# Side-chain preferences of a minibinder for a COX assembly mitochondrial protein

The target, a COX assembly mitochondrial protein from Cebinae, or possibly one domain of it: MALDPADQHLRHVEKDVLIPKKMREKARERCSEQIQDFTKCCKDSGVLMVIKCRKENSALKECLTAYYTDPAFYEECKMEYLKEREEFRRTGIPAKKRLQKLPTSM

The starting design, a 74-residue minibinder: GEEDESEEAREERLLRLVERLIREARRLAARNPSPELRRLLASAQALRRMMKEDPPPTSEIYIRRLAEFIRRLQ

Folding the sequences together gives this model.
């Protein structure tokens, strides 16, 4: 395993949780139109949303999957995460916690 | 809270939640059958099928909304 100190030394929680979380956040921003269409369909369909909103769900899945499988997008999210980590290391001031929390997860 | 949850662990947790929803919907439908409960059960079963074949990115949203429907029926 390469031990390049800045870019390749990621902890398990960073690789498995924190960077994927940032990817979900950023992809949601990029696919905001599809999210809006899906959300409206769910509100209009009520309990039948799983059955009735398949088209909107598929469109959102296609949009998100294009970002999740794009290496340039992954590197963008990783670099943004690393910048936030480095700012915390320099200043002692935590990045926005998750308070993360959250908008709703997708 | 701060939960450090891998993507794999998240998927497992969501699948357990949908299995719980199906059990609750079946219990309610057995006690008081209705077209609304039948539709709710069908939707939860469809979601489980989707999650096992090709998990949709919307699993958590679907689960949360179905759980809200169940709470209203109790």
């Amino acid at each position: 395993m390469a031990l390049d100190p800045a870019d390749q030394h990621l902890r398990h929680v960073e690789k498995d949780v924190l960077i994927p979380k940032k990817m979900r956040e950023k992809a949601r921003e990029r696919c905001s139109e599809q999210i809006q269409d899906f959300t409206k369909c769910c509100k209009d369909s009520g309990v039948l949303m799983v059955i009735k909103c398949r088209k909107e769900n598929s469109a959102l899945k296609e949009c998100l999957t294009a970002y999740y499988t794009d290496p340039a997008f992954y590197e963008e999210c990783k670099m943004e995460y690393l910048k936030e980590r480095e700012e915390f290391r320099r200043t002692g001031i935590p990045a926005k916690k998750r308070l993360q929390k959250l908008p709703t997860s997708m | 809270g701060e939960e450090d949850e891998s993507e794999e662990a998240r998927e497992e947790r969501l699948l357990r939640l949908v299995e719980r929803l199906i059990r609750e919907a079946r219990r309610l439908a057995a006690r008081n059958p209705s077209p609304e409960l039948r539709r709710l059960l069908a939707s939860a079963q469809a979601l489980r099928r989707m999650m096992k074949e090709d998990p949709p990115p919307t699993s958590e949203i679907y689960i949360r909304r179905l759980a809200e429907f169940i709470r209203r029926l109790q």

The site spans the target's helices and a short loop running from Gly46 to Leu48. It combines a nonpolar surface, including Phe38, Met49 and Val50, with polar residues such as Arg24, Arg54, Asn57 and Lys61. The binder meets it mainly with its second and third helices.

All structures and binding changes described here are computed, and none has been checked by experiment. Substitutions are always in the binder, and each variant is made from and compared with the template, the best design up to that point.

## The margins of the site and the target's loop

P56D is predicted to be harmful. The binder's Pro56, at the start of helix 3, only grazes the target's Asn57, and the aspartate grazes both Asn57 and Lys61 without forming a salt bridge. Some packing is gained elsewhere, so the contacts do not explain the loss. The starting design remains the template.

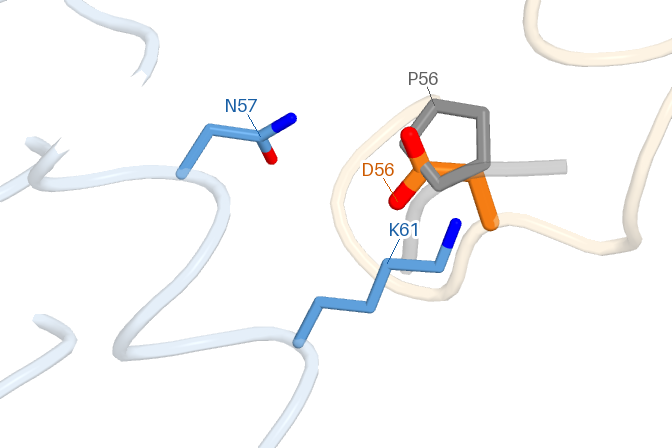
P56D beside the target's Asn57 and Lys61, with the old side chain in gray, the new one in orange and target residues in blue. Each close-up shows one of several predicted models, with close polar atoms joined by dashes; some don't hold up in repeat predictions, and the text doesn't count them.

E7F leaves predicted binding about unchanged and is not kept. In helix 1, the binder's Glu7 forms a salt bridge with the target's Arg24, which phenylalanine merely brushes. The bridge probably contributes little, as is common for ion pairs exposed to water.

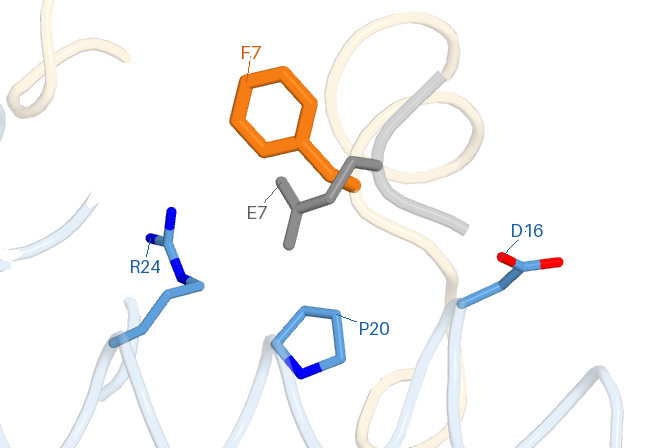
E7F with the target's Asp16, Pro20 and Arg24.

F69K brings a large predicted loss. The binder's Phe69, in helix 3, lies against the target's loop at Gly46 and Val47, whereas lysine retains only Val47. Glycine leaves the backbone accessible to a flat ring, and a flexible, charged chain is probably a poor cover for such a surface.

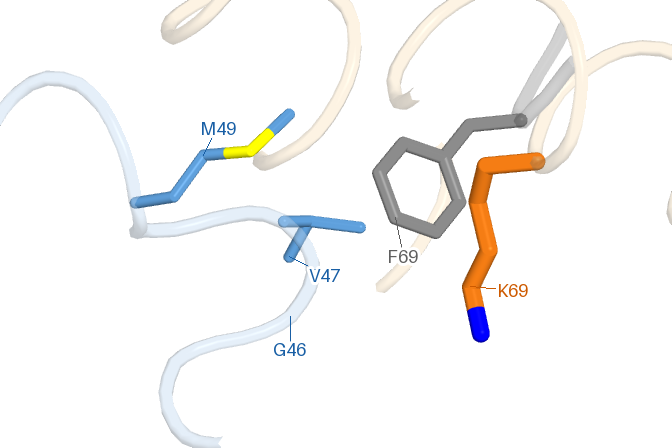
F69K with the target's Gly46, Val47 and Met49.

## The surface around the target's Val50, and the binder's amino terminus

L40V and Y62F together are predicted to be harmless, though without advantage, so the template stands. Valine in helix 2 still meets the target's Val47, and phenylalanine in helix 3 keeps the tyrosine's packing against the target's Phe38, Met49 and Val50. The hydroxyl of the binder's Tyr62 therefore appears dispensable in this background.

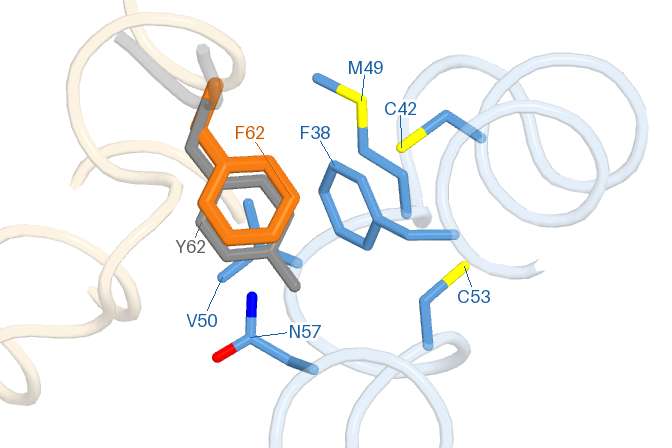
Y62F with the target's Phe38, Cys42, Met49, Val50, Cys53 and Asn57.

The pairing of D4V with Y62I is strongly disfavored by the calculation. In the template, the binder's Asp4 lies in the amino-terminal loop and scarcely reaches the target's Val17, while Tyr62 is well packed. The variant cannot be placed reliably on the target. Loss of the ring is the likelier cause, although this pair alone cannot establish that.

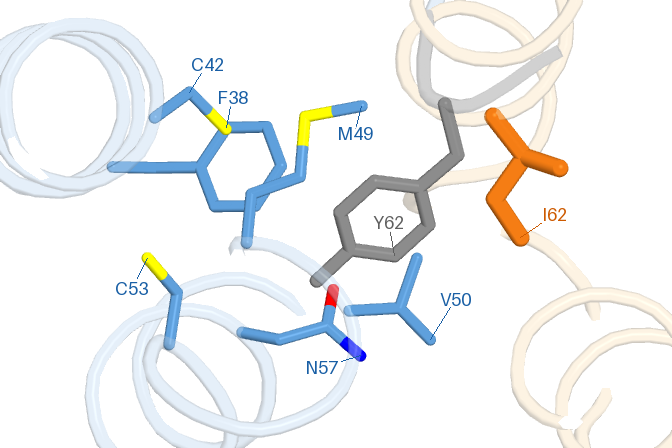
Y62I laid onto the template's pose, with the target's Phe38, Met49 and Val50 among the residues drawn.

E3Q is predicted to be tolerated, with no appreciable change, and is not adopted. The binder's Glu3 has no persistent partner, and glutamine only skims the target's Lys21. Removing a charge this peripheral seems to matter little.

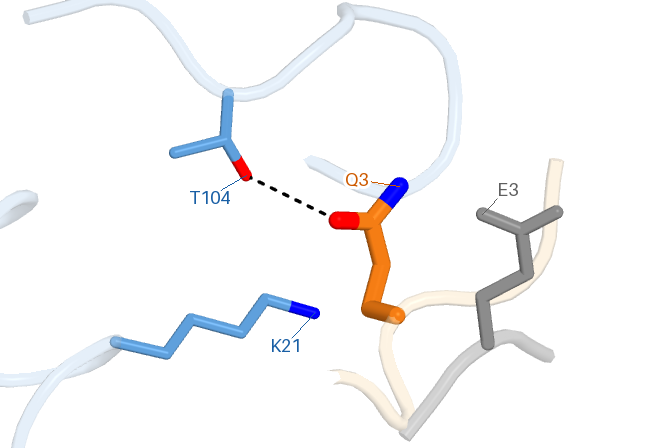
E3Q with the target's Lys21 and Thr104.

A46P is computed to be highly unfavorable. The binder's Ala46 sits in helix 2, in light contact with the target's Val50, Ile51 and Arg54, and the proline variant yields no dependable binding arrangement. Proline lacks the backbone hydrogen needed within a helix, so the likely cause is distortion of the binder itself.

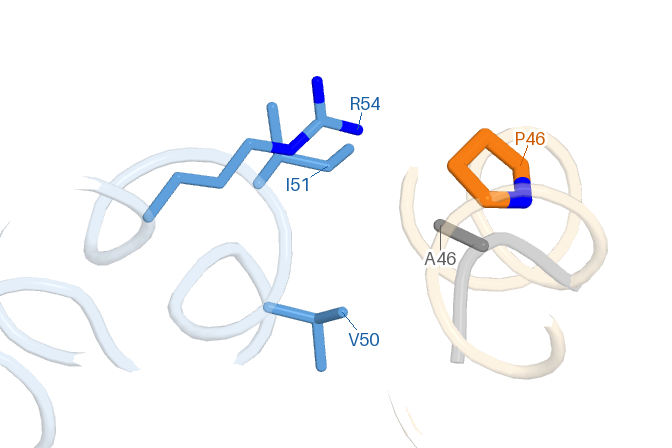
A46P laid onto the template's pose, with the target's Val50, Ile51 and Arg54.

Y62I on its own is predicted to be severely damaging. Again no reliable complex emerges, so this substitution suffices for the loss seen alongside D4V. Isoleucine is hydrophobic but short and branched near the backbone, and it probably cannot span the target's Phe38, Met49 and Val50 as an aromatic ring does.

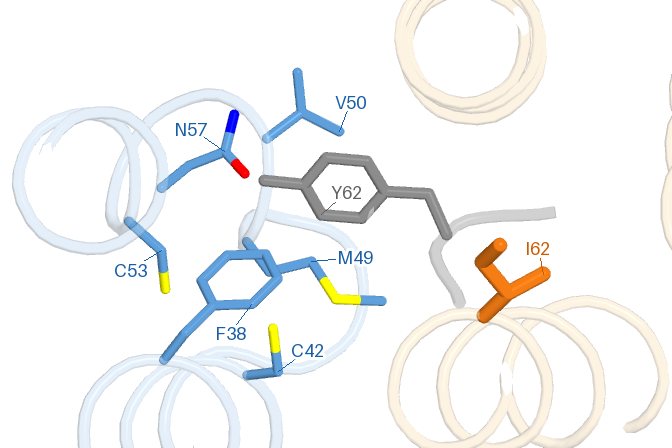
Y62I with the target's Phe38, Cys42, Met49, Val50, Cys53 and Asn57.

## The target's Cys42 and Val47 and their neighbors

R65F is predicted to be advantageous and becomes the template. The binder's Arg65, in helix 3, rests on the target's Cys42 and Met49. Phenylalanine keeps both and extends the packing to Thr39 and Lys43 on the target. An uncharged ring plausibly fits this largely nonpolar patch better, and it avoids placing a positive charge near that lysine. Among changes elsewhere, the binder's Glu60 gains a salt bridge with the target's Arg28.

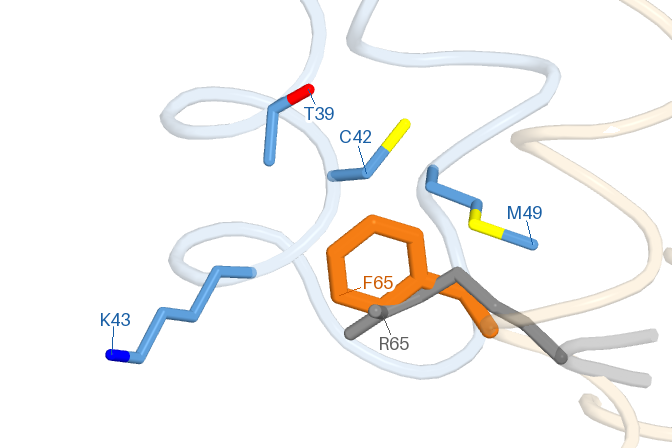
R65F with the target's Thr39, Cys42, Lys43 and Met49.

Combining L40V with S43I in helix 2 gives a predicted loss. The binder's Ser43 hydrogen-bonds to the backbone of the target's Val47, and isoleucine replaces that bond with packing. Val40 now hardly reaches the same residue, and the binder's Leu66 loses the target's Met49. Because L40V was tolerated in another pairing, suspicion falls on the missing hydrogen bond, but S43I is not tested alone.

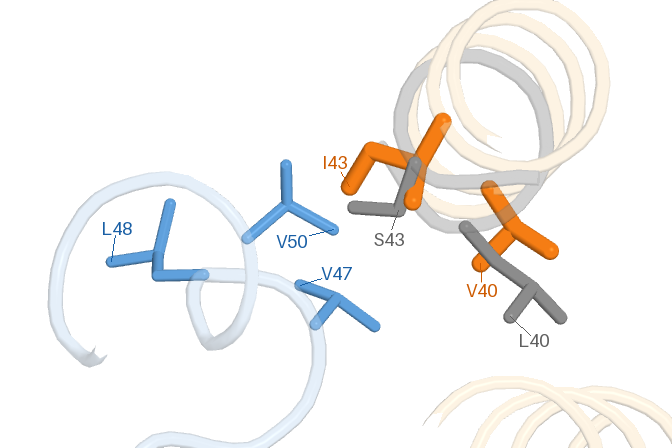
S43I and L40V with the target's Val47, Leu48 and Val50.

R10Q with Y62D is computed to be very unfavorable, and the position of the binder becomes uncertain. Glutamine removes a positive charge that lay near the target's Arg24 and Arg28, which would not be expected to hurt. Aspartate, however, substitutes a small charged group for the ring covering the target's Phe38, Cys42, Met49 and Val50. That is the more probable cause, given the result for Y62I.

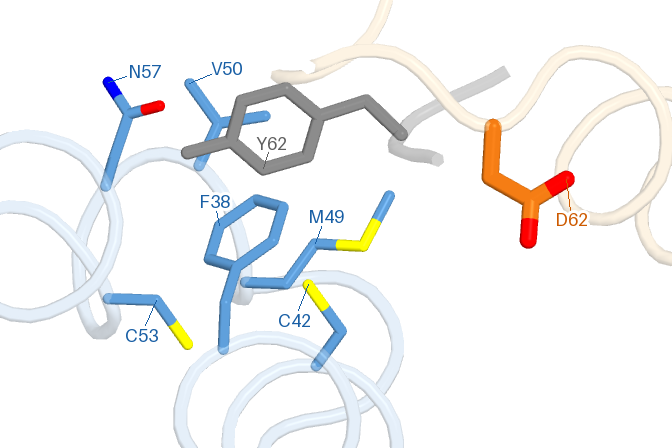
Y62D laid onto the template's pose, with the target's Phe38, Cys42, Met49 and Val50 among the residues drawn.

E3W and L73W, at opposite ends of the binder, are jointly disfavored by the calculation. The binder's Glu3 now brushes the target's Val17, Leu18 and Lys21, and Leu73 brushes Val47, but neither tryptophan finds a stable partner. The binder's Arg39 also loses its packing on the target's Val47. The added bulk buries no evident surface, and the loss cannot be assigned to either substitution.

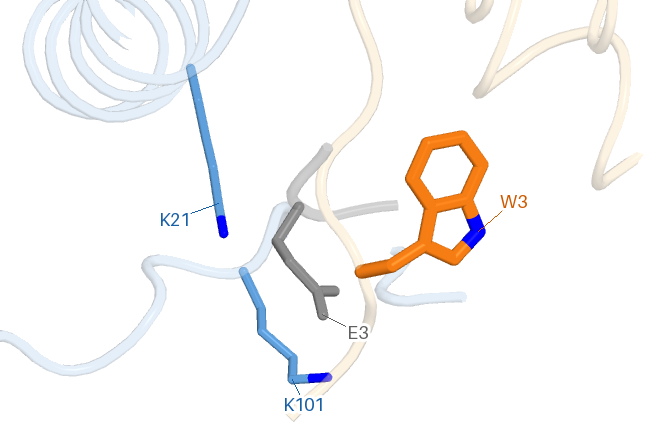
E3W with the target's Lys21 and Lys101.

I61L with F65V is predicted to be harmful. Both lie in helix 3, where leucine preserves the isoleucine's contact with the target's Phe38. Valine retains only the target's Met49, giving up Thr39, Cys42 and Lys43. This reduced coverage offers an explanation, although the leucine may also contribute.

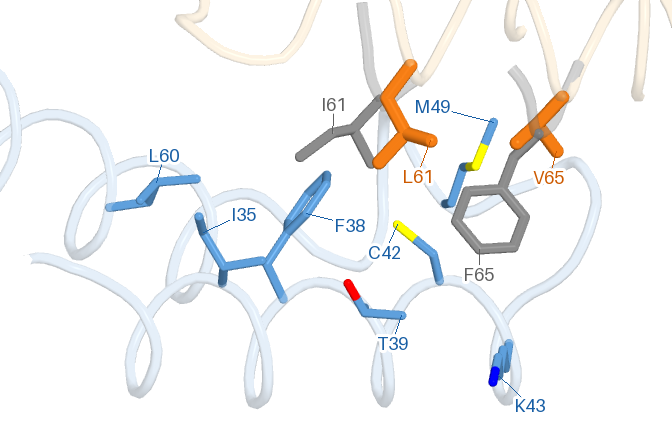
F65V and I61L with the target's Phe38, Thr39, Cys42, Lys43 and Met49 among the residues drawn.

## Along the third helix and at the amino terminus

For P56K the calculation shows essentially no change, and the substitution is not retained. Where proline only grazed the target's Asn57, lysine packs against the target's Lys61, bringing like charges together. Packing and repulsion may offset each other. Since aspartate at this position was disfavored, charge complementarity is evidently a poor guide here.

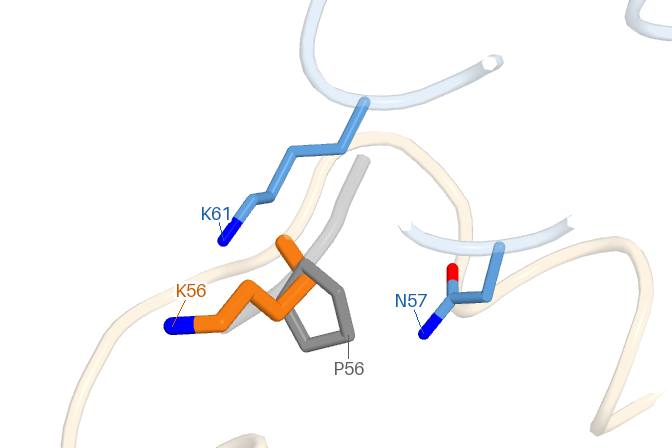
P56K with the target's Asn57 and Lys61.

F65Y produces a large predicted loss. Tyrosine packs against the same target residues as phenylalanine, namely Thr39, Cys42, Lys43 and Met49, so the contacts do not account for the result. The added hydroxyl may be crowded, or shielded from water without a hydrogen-bonding partner.

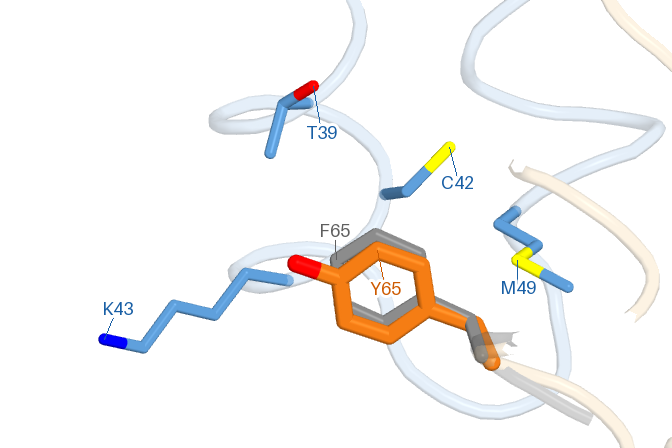
F65Y with the target's Thr39, Cys42, Lys43 and Met49.

E5F is predicted to be neutral, leaving the template as it is. The binder's Glu5, in the amino-terminal loop, makes only glancing contact with the target's Val17, and phenylalanine does the same with Asp16 and Val17. The binder's Glu3 gains a salt bridge to the target's Lys21, with no net benefit.

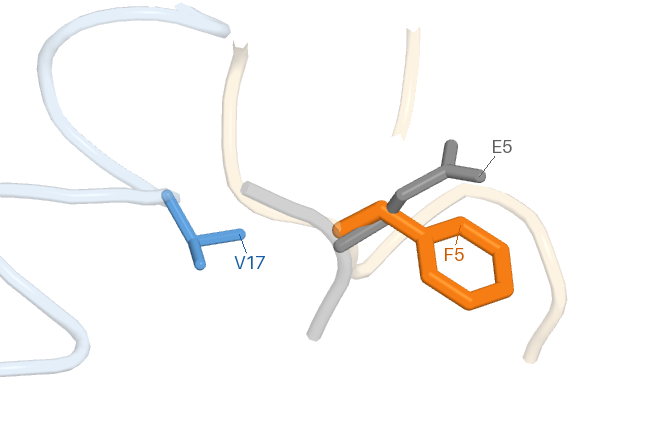
E5F with the target's Val17.

Together, I61A and F65I are predicted to be highly damaging. No trustworthy pose is obtained, so the new contacts are unknown. Alanine shortens the side chain that met the target's Phe38, and isoleucine removes the ring over the target's Cys42 and Met49. Shrinking both probably leaves too little of helix 3 in contact, but their separate effects are unresolved.

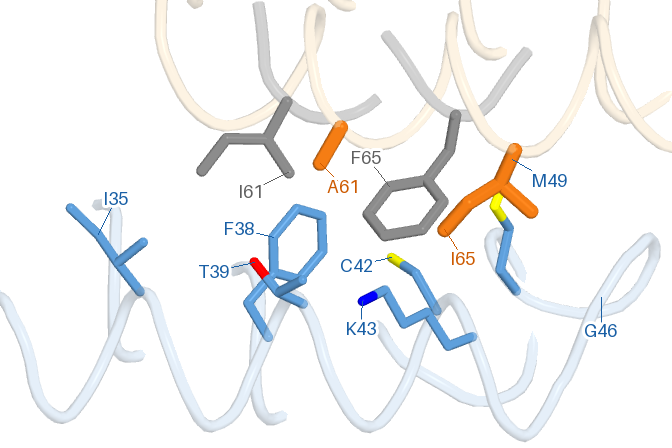
F65I and I61A with the target's Phe38, Thr39, Cys42, Lys43 and Met49 among the residues drawn.

The calculation strongly disfavors R10Y combined with F69V. Tyrosine keeps the arginine's packing on the target's Arg24 and removes the nearby like charge. Valine, by contrast, loses the target's Gly46 and scarcely reaches Val47 and Met49, all of which the phenylalanine covered. Together with F69K, this suggests a need for the ring, though R10Y may share responsibility.

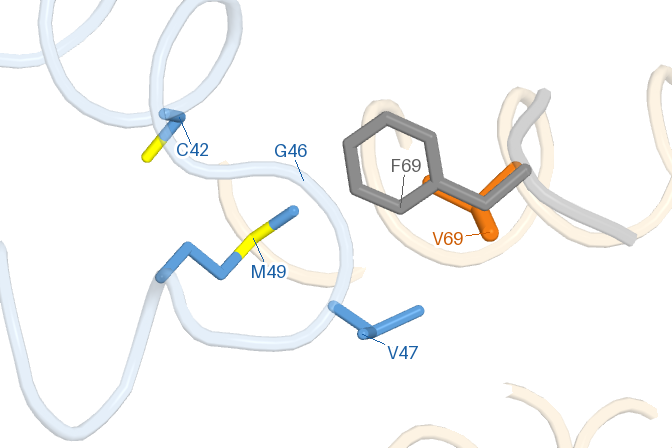
F69V with the target's Cys42, Gly46, Val47 and Met49.

P57Q with T58S, at the start of helix 3, is predicted to be helpful, and both substitutions enter the template. Glutamine gives up the proline's packing on the target's Lys61, keeps Leu64 and adds a hydrogen bond to Tyr68. Serine retains the threonine's contact with the target's Phe38 and its hydrogen bond to Asn57, with less packing on Asn57 and Leu60. Nearby, the binder's Asp54 exchanges its salt bridge with the target's Lys61 for one with Arg54, and also hydrogen-bonds to Asn57. The gain may come from this reorganized polar network, and neither substitution can be credited alone.

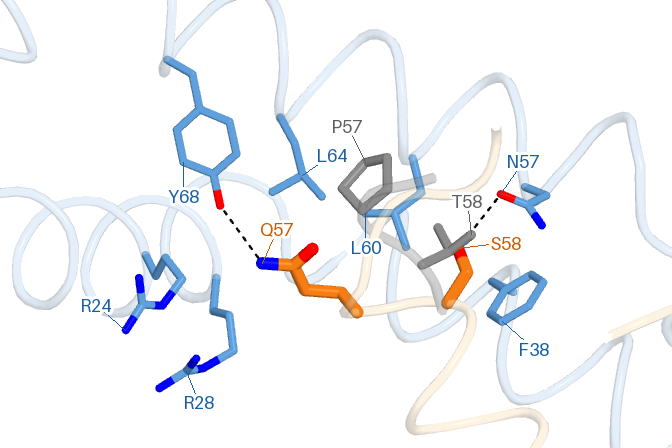
T58S and P57Q with the target's Phe38, Asn57, Leu60, Leu64 and Tyr68 among the residues drawn.

## The resulting design and the target's preferences

The best design carries P57Q, T58S and R65F: GEEDESEEAREERLLRLVERLIREARRLAARNPSPELRRLLASAQALRRMMKEDPPQSSEIYIRFLAEFIRRLQ

Its interface is modeled with confidence, and it is predicted to bind far better than the starting design.

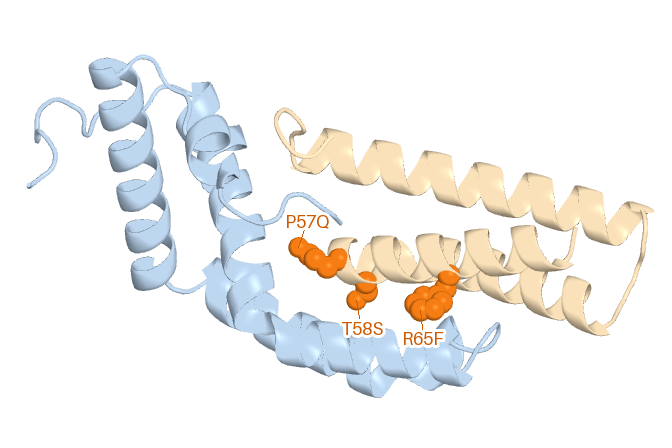
The final complex, with the target in pale blue, the binder in pale orange and side chains that differ from the start as orange spheres.

The predictions favor a row of aromatic side chains along the binder's third helix. Position 62 accepts tyrosine or phenylalanine over the target's Phe38, Met49 and Val50. Position 65 prefers phenylalanine against the target's Thr39, Cys42, Lys43 and Met49, and position 69 does best with phenylalanine on the target's Gly46 and Val47. The binder's Ile61 and Leu66 fill out this nonpolar face.

Polar side chains are favored at its borders. The binder's Ser43 bonds to the backbone of the target's loop, while Asp54, Gln57 and Ser58 engage the target's Arg54, Asn57 and Tyr68, although none of these bonds is tested in isolation.

The calculations argue against short branched or charged replacements for the rings, tyrosine at binder position 65, proline within helix 2 and aspartate at position 56. Large hydrophobic residues near the binder's termini bring no predicted benefit in the variants tried. What this target appears to reward is close-fitting aromatic coverage of its nonpolar surface, with hydrogen bonds at either end.